Nanobody against the 1,4-alpha-glucan branching enzyme: following the interface one mutant at a time

The surface covered here is a strongly basic patch with greasy spots in it, formed by strands and the loops beside them. It belongs to the bacterial 1,4-alpha-glucan branching enzyme, which adds branches to glycogen, and the binder is a nanobody (VHH). Nothing was tested at the bench: the structures, the contacts and the effects on binding are all model predictions.

Target, 1,4-alpha-glucan branching enzyme (possibly one domain of it): MAQANKITDHDRIRRWAEERGGRPARVRDTAGRGGGGVLRFDFQEKDEALEEIPWDEFFRIFDENKLALLEQDETASGKTSRFSKFVNR

Starting nanobody: QVKLEESGGGLVQAGGSLRLSCAASERTDGLVAMAWFRQAPGAEREFVAVIWWDDGDTYYADSVKGRFTISRDNAKVTVYLQMNNLKREDTAVYFCAVGPRDYIGGYASDFKYWGQGTQVTVSS

This is the structural model for those sequences.
């Protein structure tokens, strides 16, 4: 059954992203905000608005801002889901 | 340059239905996913639903799941939003958007081309 999951475990989040070719990133020019930046994944689409950051920095920002990843592992038809979003815990 | 033309908005009583349409001027490799967003007065633009062109996969915001259905007609390069059981909270300007990204998080920045919006007003 396809379900959206709200996850906070760092290893699970990293695996979800890496299995899909995603890299940890933040929106460029947001690092100066009190929360350390606006998090995204950079999937192999060459997004100039994003800057890749180390996983350690990604998860520090993630935890400080009390975020969770809203994701699906598979669609209702059993295919790899292409939807994810950072939400509040 | 892709141009988007929205239609189908209007005034409807609570509990009623509307069907929105969004036609793209051309099919290009920049049309990977198409979405609907909405913006109520004084609010930020809110994700509603997305459809991927290649396989018709969809995702819905929780607030509309079960009531709204996004669909596509690849031959016409057109996306529809069927809105059923409308509520006052659905009152907003509805925008369609398309972009080249395969992975979507419901952020406005995920999409490159935007329509001008069509008003939906739900009265009691």
């Amino acid at each position: 059954m396809a379900q959206a999951n709200k996850i906070t475990d760092h290893d699970r989040i990293r695996r979800w992203a890496e299995e899909r070719g995603g890299r940890p990133a933040r929106v460029r020019d947001t690092a100066g905000r009190g929360g350390g930046g606006v998090l995204r994944f950079d999937f192999q689409e060459k997004d100039e608005a994003l800057e890749e950051i180390p996983w350690d920095e990604f998860f520090r920002i993630f935890d400080e801002n009390k975020l969770a990843l809203l994701e699906q592992d598979e669609t209702a038809s059993g295919k790899t889901s292409r939807f994810s979003k950072f939400v509040n815990r | 340059q892709v141009k988007l033309e929205e239609s189908g908005g209007g005034l409807v009583q609570a509990g009623g239905s509307l069907r929105l349409s969004c036609a793209a001027s051309e099919r290009t490799d920049g049309l990977v996913a198409m979405a609907w967003f909405r913006q109520a007065p004084g609010a930020e633009r809110e994700f509603v639903a997305v459809i991927w062109w290649d396989d018709g996969d969809t995702y819905y915001a929780d607030s509309v799941k079960g009531r709204f259905t996004i669909s596509r007609d690849n031959a016409k390069v057109t996306v529809y939003l069927q809105m059923n059981n409308l509520k006052r909270e659905d009152t907003a300007v509805y925008f369609c958007a398309v972009g080249p990204r395969d992975y979507i998080g419901g952020y406005a920045s995920d999409f490159k081309y935007w329509g001008q919006g069509t008003q939906v007003t739900v009265s009691s």

On the target, Arg20, Arg40, Lys79, Arg82 and Lys85 supply positive charge, Phe43 and Phe83 supply aromatic surface, and Glu45 and Asp47 form a small acidic corner. In the starting model, the binder's CDR2 brought Asp54 and Asp55 to Arg82, with Asp55 also pairing with Lys79, while Trp52 lay against Arg82 and Tyr59 against Gln72 and Phe83. In CDR3, Arg101 paired with Asp47, Asp102 with Arg82, and Tyr103 sat among Arg20, Phe43 and Arg82. Ile104 hydrogen-bonded backbone to backbone with Arg82 and Ser84, and Tyr107 covered Arg40 and Lys85. Each mutant below was built on the baseline, meaning the best design up to that point.

1. The first mutant, p.Trp52Tyr in CDR2, was inferior by the score, and the baseline stayed as it was. Trp52 had rested on the target's Arg82. With tyrosine there, the model no longer placed the complex confidently, so no new contacts can be read. Tyrosine is aromatic too, but smaller, and it probably covered the arginine less well.

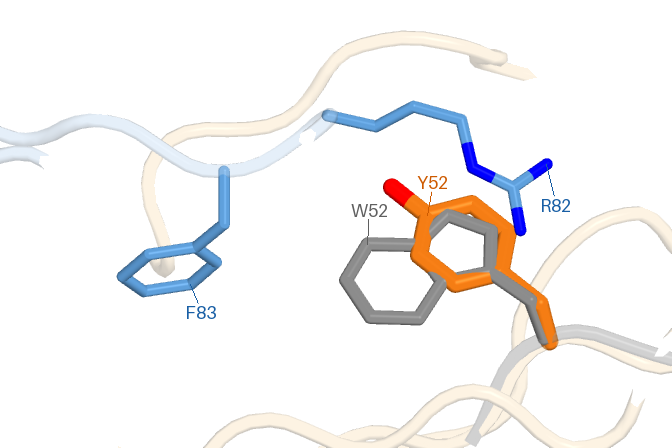
Close-up of p.Trp52Tyr, with the old side chain in gray, the new one in orange and the target's Arg82 and Phe83 in blue. Throughout, dashed lines are the polar contacts of just the one model drawn; the text follows the consensus of the predictions, so the two can differ.

2. Next came p.Ser109Ile, near the end of CDR3. It scored level with the baseline, which was kept. Ser109 had made only slight contact with the target's Arg40, whereas Ile109 lay against Ala49. Elsewhere, the binder's Trp52 gained contact with Phe83 and Asp102 with Arg82. The added contacts brought no predicted benefit, perhaps because this position lies at the margin of the interface.

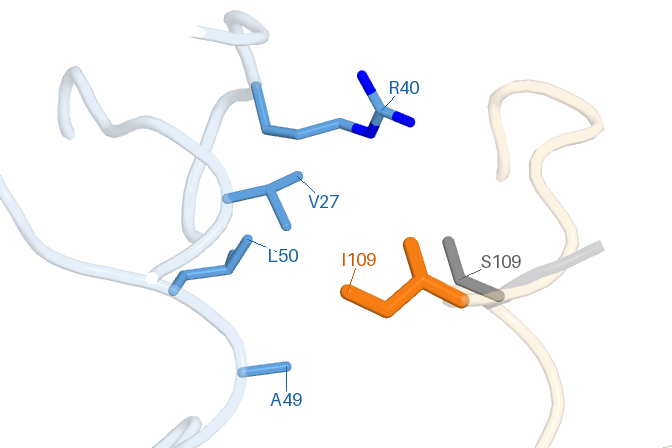
Close-up of p.Ser109Ile, with the target's Val27, Arg40, Ala49 and Leu50.

3. Position 52 was then revisited with p.Trp52Gln. This mutant was far inferior by the score, and the baseline did not change. The indole that had covered Arg82 gave way to a polar, non-aromatic amide, and the model lost its confidence in the pose. Together with the tyrosine result, this suggests that a large aromatic side chain is needed against Arg82.

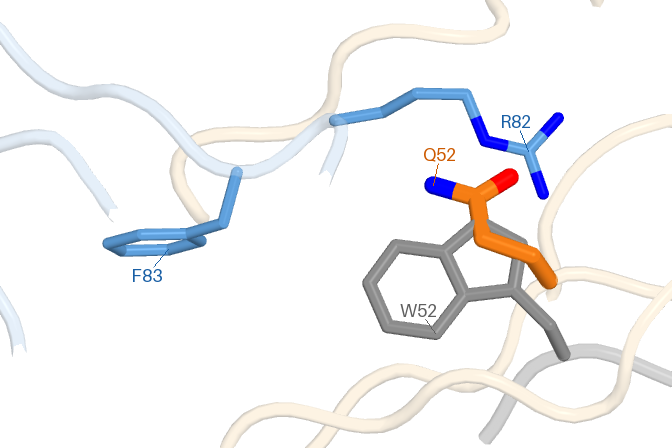
Close-up of p.Trp52Gln, with the target's Arg82 and Phe83.

4. The double mutant p.Tyr59Leu + p.Arg101His changed one residue in CDR2 and one in CDR3. By the score it was far inferior, so the baseline stood. Tyr59 had been in contact with Gln72 and Phe83, and Arg101 had formed a salt bridge with Asp47. Neither new residue was placed with confidence. Leucine lacks the aromatic ring and histidine is a weaker positive charge, but the pair cannot show which loss mattered more.

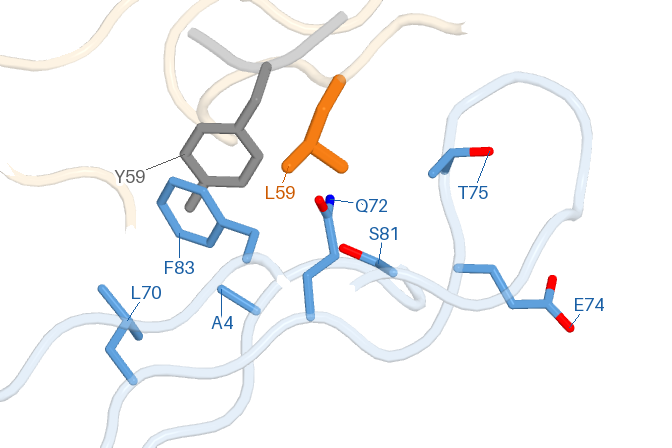
Close-up of p.Tyr59Leu, with the target's Ala4, Leu70, Gln72, Glu74, Thr75, Ser81 and Phe83.

5. Another pair, p.Tyr103Arg + p.Gly105Pro, fell within CDR3. The score put it far inferior to the baseline, which was retained. Tyr103 had nestled among Arg20, Phe43 and Arg82, and Gly105 had only grazed Phe83, Ser84 and Lys85. The new pose was not trustworthy. An arginine beside two target arginines probably invited repulsion, though the proline may have done harm as well.

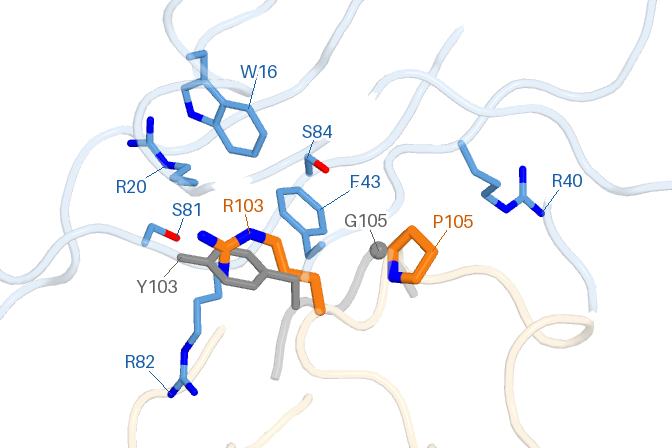
Close-up of p.Tyr103Arg + p.Gly105Pro, with the target's Trp16, Arg20, Arg40, Phe43, Ser81, Arg82 and Ser84.

6. p.Tyr103Leu tested the same CDR3 position alone. It too was far inferior by the score, and the baseline was untouched. Leucine is greasy but has no aromatic ring to set against Arg20, Phe43 and Arg82, and the model could not settle on a pose. Since nothing else had changed, the predicted loss belongs to this substitution.

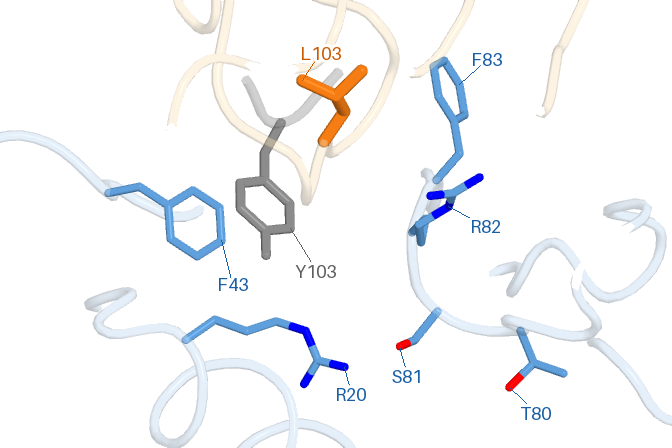
Close-up of p.Tyr103Leu, with the target's Arg20, Phe43, Thr80, Ser81, Arg82 and Phe83.

7. p.Asp102Ala, in CDR3, was superior by the score and became the new baseline. The substitution gave up a salt bridge with the target's Arg82, and in its place the backbone of Ala102 hydrogen-bonded to Glu45. Losing an ion pair looks costly, but the binder's Asp54 and Asp55 already served the same arginine, so a third acid was perhaps redundant.

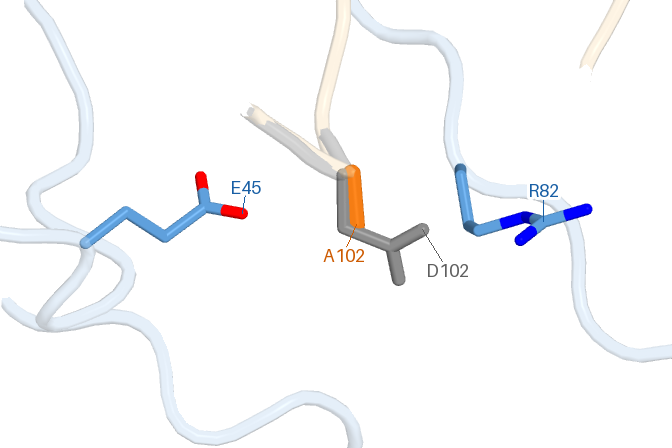
Close-up of p.Asp102Ala, with the target's Glu45 and Arg82.

8. On the alanine-bearing baseline, p.Tyr59Ile in CDR2 was inferior by the score and was not kept. Tyr59 now reached Ala4 as well as Gln72 and Phe83. Ile59 still touched Gln72 and Phe83 but lost Ala4. The smaller, non-aromatic side chain probably covered less of this patch.

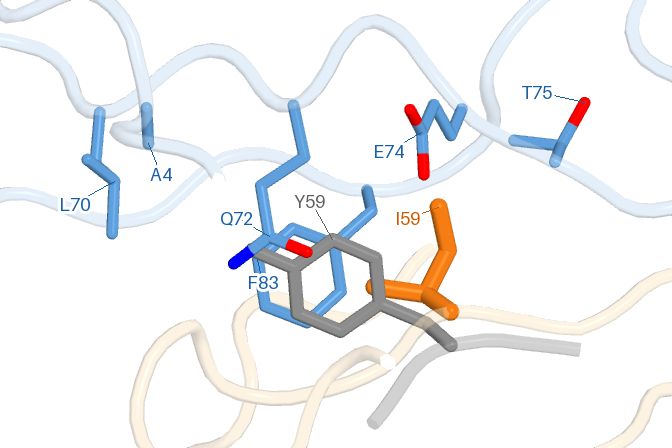
Close-up of p.Tyr59Ile, with the target's Ala4, Leu70, Gln72, Glu74, Thr75 and Phe83.

9. The quadruple mutant p.Asp57Tyr + p.Tyr59Phe + p.Tyr103Lys + p.Tyr107Asp altered both CDR2 and CDR3. It was far inferior by the score, leaving the baseline in place. Asp57 had hydrogen-bonded to Thr75 and Ser77, Tyr59 and Tyr103 had held their usual patches, and Tyr107 had covered Arg40 and Lys85. No confident arrangement survived. Lysine at 103 put positive charge near Arg20 and Arg82, a likely problem, but the four effects cannot be separated.

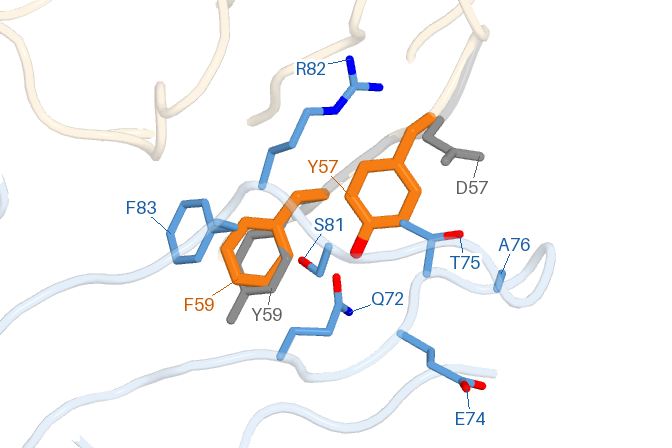
Close-up of p.Asp57Tyr and p.Tyr59Phe, laid onto the baseline's pose, with the target's Gln72, Glu74, Thr75, Ala76, Ser81, Arg82 and Phe83.

10. Four substitutions came together again in p.Asp54Ser + p.Tyr59Asp + p.Tyr103Arg + p.Tyr107Ile. This mutant was far inferior by the score, and the baseline remained. It removed the salt bridge from Asp54 to Arg82 and three tyrosines that each touched the target. The resulting pose was too uncertain to interpret. Losing that much charge pairing and aromatic surface at once plausibly explains the drop, without singling out any one change.

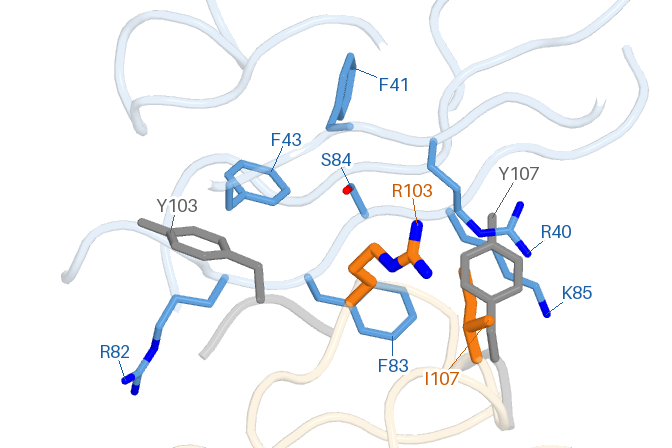
Close-up of p.Tyr103Arg and p.Tyr107Ile, laid onto the baseline's pose, with the target's Arg40, Phe41, Phe43, Arg82, Phe83, Ser84 and Lys85.

11. p.Tyr107Glu isolated a position late in CDR3. By the score the mutant was far inferior, so the baseline carried on. Tyr107 had lain over Arg40 and Lys85, while its side chain hydrogen-bonded to the backbone of Phe86. Glutamate has the right charge for two basic neighbors, yet the model lost the pose. Charge alone apparently did not make up for the missing aromatic ring.

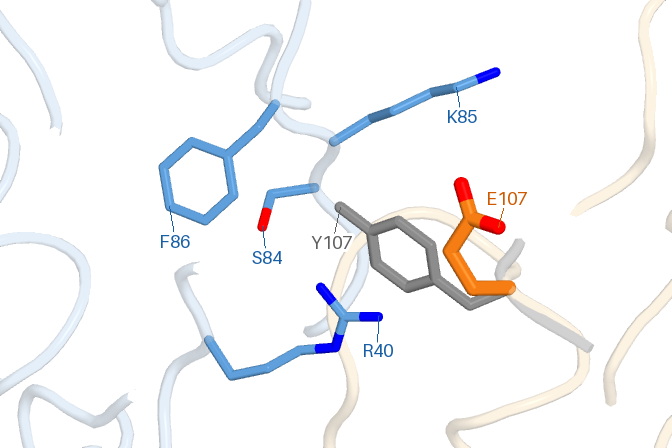
Close-up of p.Tyr107Glu, with the target's Arg40, Ser84, Lys85 and Phe86.

12. The same position then took a larger aromatic residue, p.Tyr107Trp. It was also far inferior by the score, and the baseline held. Tryptophan could in principle cover Arg40 and Lys85, but it is bulkier than tyrosine and has no hydroxyl. No reliable pose emerged, which suggests that size and polarity matter here as well as aromaticity.

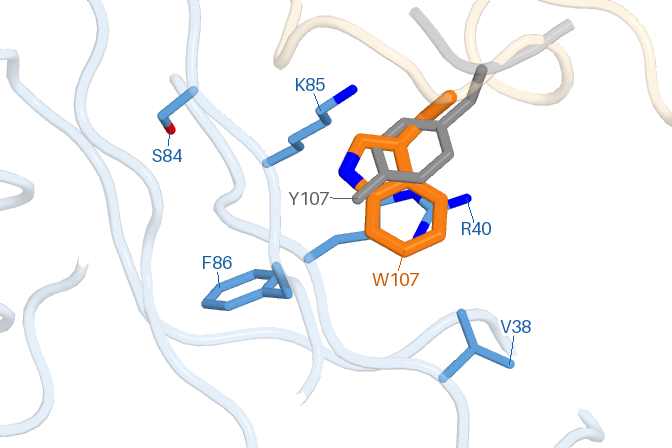
Close-up of p.Tyr107Trp, with the target's Val38, Arg40, Ser84, Lys85 and Phe86.

13. p.Tyr103Ile returned to the middle of CDR3 and was far inferior by the score, so the baseline was kept. As with leucine, a purely aliphatic side chain replaced the ring that had met Arg20, Phe43 and Arg82, and confidence in the pose disappeared. The likely reason is again the lost aromatic surface.

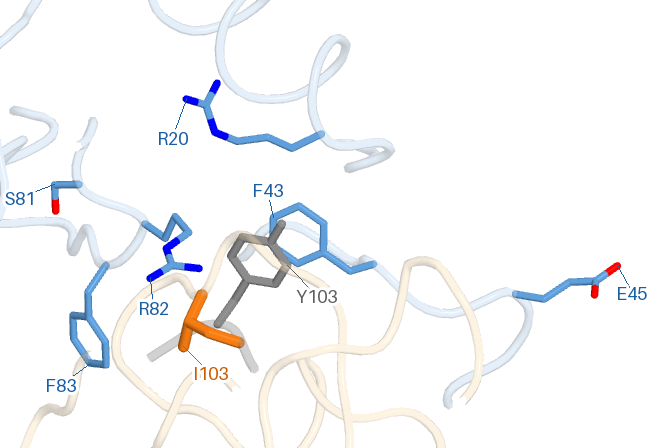
Close-up of p.Tyr103Ile, with the target's Arg20, Phe43, Glu45, Ser81, Arg82 and Phe83.

14. p.Gly99Ser, at the start of CDR3, was superior by the score and was carried forward as the baseline. Neither glycine nor serine held a steady contact with the target, and the binder's Ile104 even lost its contact with Phe83. The contacts do not explain this predicted gain.

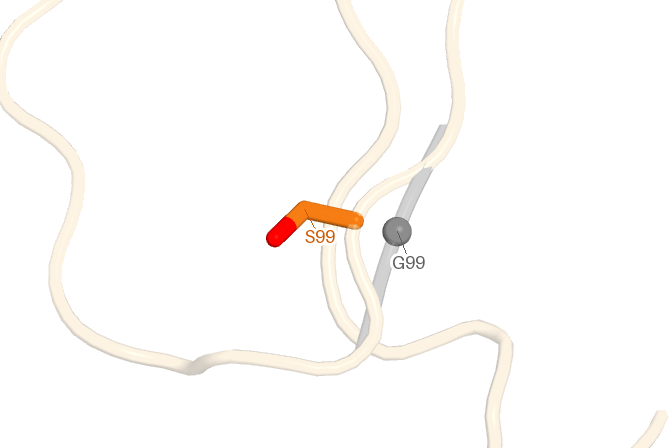
Close-up of p.Gly99Ser, where no target residue is close enough to be drawn.

15. p.Asp54Gly + p.Asp55Glu + p.Tyr103Phe + p.Ile104Pro spanned CDR2 and CDR3. The mutant was far inferior by the score, and the baseline survived it. Asp54 and Asp55 had paired with Arg82, Asp55 also with Lys79, and Ile104 had hydrogen-bonded through its backbone to Arg82 and Ser84. None of this could be traced in the new model. Proline has no backbone N-H to offer, a plausible handicap at 104, but the other three changes share the blame.

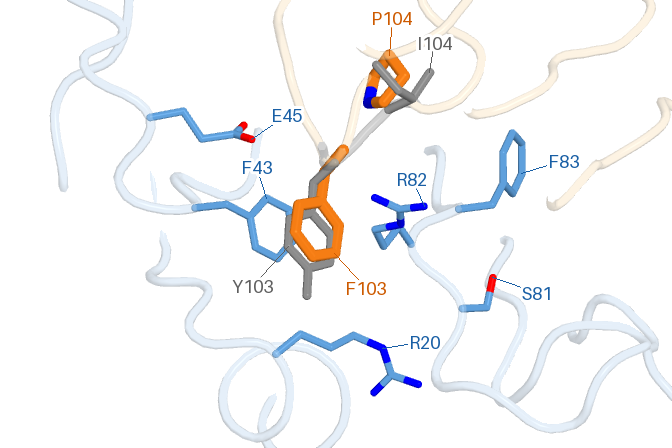
Close-up of p.Tyr103Phe and p.Ile104Pro, with the target's Arg20, Phe43, Glu45, Ser81, Arg82 and Phe83.

16. The next mutant, p.Trp53Leu + p.Asp57Ser + p.Pro100Leu + p.Ala108Val, was superior by the score, and all four substitutions entered the baseline. Only position 57 touched the target: Ser57 stayed against Thr75 but lost the hydrogen bonds to Thr75 and Ser77. The binder's Asp55 also lost its salt bridge with Lys79. With contacts lost and none gained, the interface does not account for the result, and no single substitution can claim it.

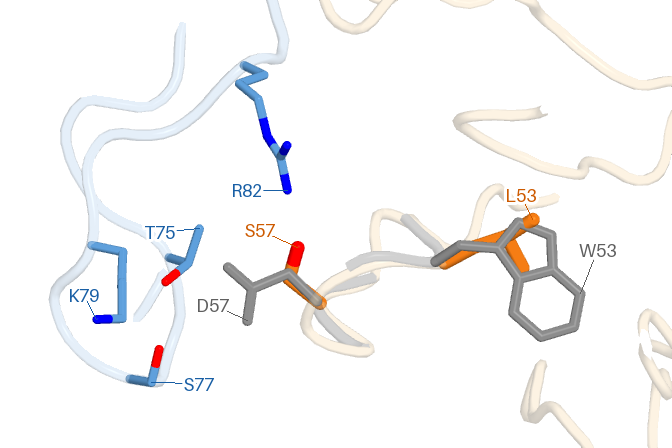
Close-up of p.Trp53Leu and p.Asp57Ser, with the target's Thr75, Ser77, Lys79 and Arg82.

17. The CDR3 pair p.Arg101Phe + p.Ala102Val was inferior by the score and was dropped. Arg101 had formed a salt bridge with Asp47 and a side-chain hydrogen bond to the backbone of Glu45. Phe101 still touched both residues but could do neither. Val102 kept the backbone hydrogen bond to Glu45 and added contact with Arg82, while Ser57 gained a hydrogen bond to Arg82. The lost charge pairing is the likelier cause, though the pair leaves some doubt.

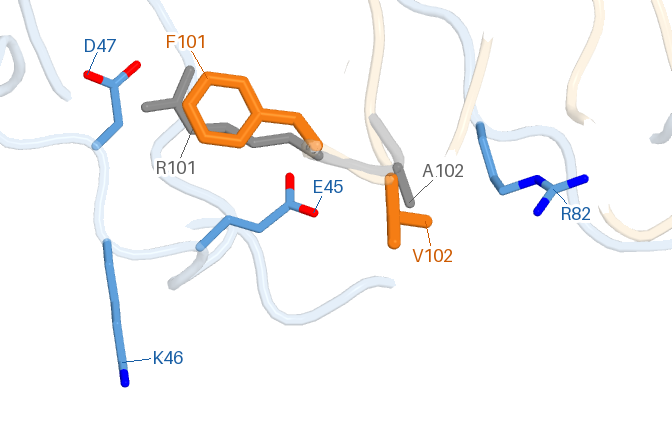
Close-up of p.Arg101Phe + p.Ala102Val, with the target's Glu45, Lys46, Asp47 and Arg82.

18. p.Val32Pro + p.Ile104Thr joined a CDR1 change to one in CDR3. This mutant was superior by the score and became the baseline. Residue 32 had no steady contact before or after. Thr104 kept the backbone hydrogen bond with Arg82, and the one with Ser84 passed to the neighboring Gly105. The backbone pairing was thus preserved, but the contacts do not show where the predicted gain came from, or which substitution produced it.

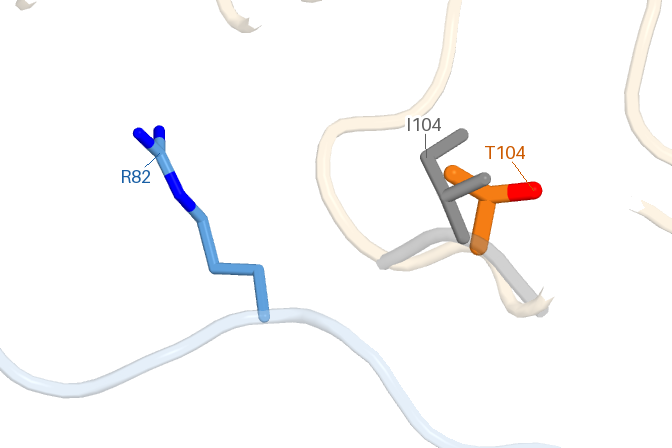
Close-up of p.Ile104Thr, with the target's Arg82.

19. p.Tyr59Arg, in CDR2, was inferior by the score, and the baseline stayed. Arg59 kept Phe83 but lost Ala4 and Gln72. The binder's Phe47 moved into contact with Phe83, and the backbone hydrogen bond with Ser84 shifted from Gly105 to Thr104. A charged, non-aromatic side chain was probably a poorer match for this mostly uncharged patch.

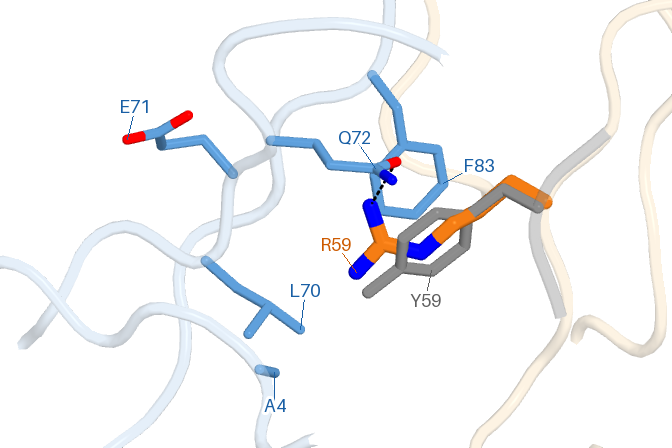
Close-up of p.Tyr59Arg, with the target's Ala4, Leu70, Glu71, Gln72 and Phe83.

The best design overall was therefore the baseline set by p.Val32Pro + p.Ile104Thr, which also carried p.Asp102Ala, p.Gly99Ser and the four substitutions at 53, 57, 100 and 108. It was far superior to the starting nanobody by the score, and its interface was modelled with confidence.

Final nanobody: QVKLEESGGGLVQAGGSLRLSCAASERTDGLPAMAWFRQAPGAEREFVAVIWLDDGSTYYADSVKGRFTISRDNAKVTVYLQMNNLKREDTAVYFCAVSLRAYTGGYVSDFKYWGQGTQVTVSS

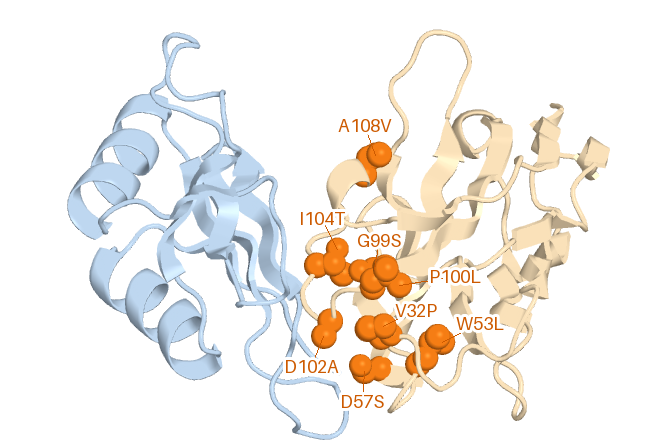
The whole final complex, with the target in pale blue, the binder in pale orange and the side chains that differ from the start shown as orange spheres.

What this target wants, as far as the predictions go, is aromatic side chains set among its basic residues, with acids placed at Arg82. The clearest evidence is at binder positions 103 and 107. Tyrosine was favored at 103, between Arg20, Phe43 and Arg82, where leucine and isoleucine each failed alone. It was also favored at 107, over Arg40 and Lys85, where neither glutamate nor the bulkier tryptophan could stand in. Position 52 favored tryptophan against Arg82 over tyrosine or glutamine, and position 59 favored tyrosine over isoleucine or arginine beside Ala4, Gln72 and Phe83.

Other lessons are softer. Asp54 and Asp55 pair with Arg82 in the final model, and keeping them seems sensible, but they were only ever changed alongside other residues. The same holds for Arg101, whose positive charge suits Asp47. A further acid at 102 was not needed, and alanine there was predicted to be better. Threonine at 104 was compatible with the backbone pairing to Arg82 and Ser84, while proline there appeared only in a poor combination. At 109, extra greasy contact bought nothing.

The predictions favor avoiding added positive charge near Arg20 and Arg82, and aliphatic replacements for the key tyrosines. They also advise against judging a substitution by its contacts alone: p.Gly99Ser improved the score without touching the target.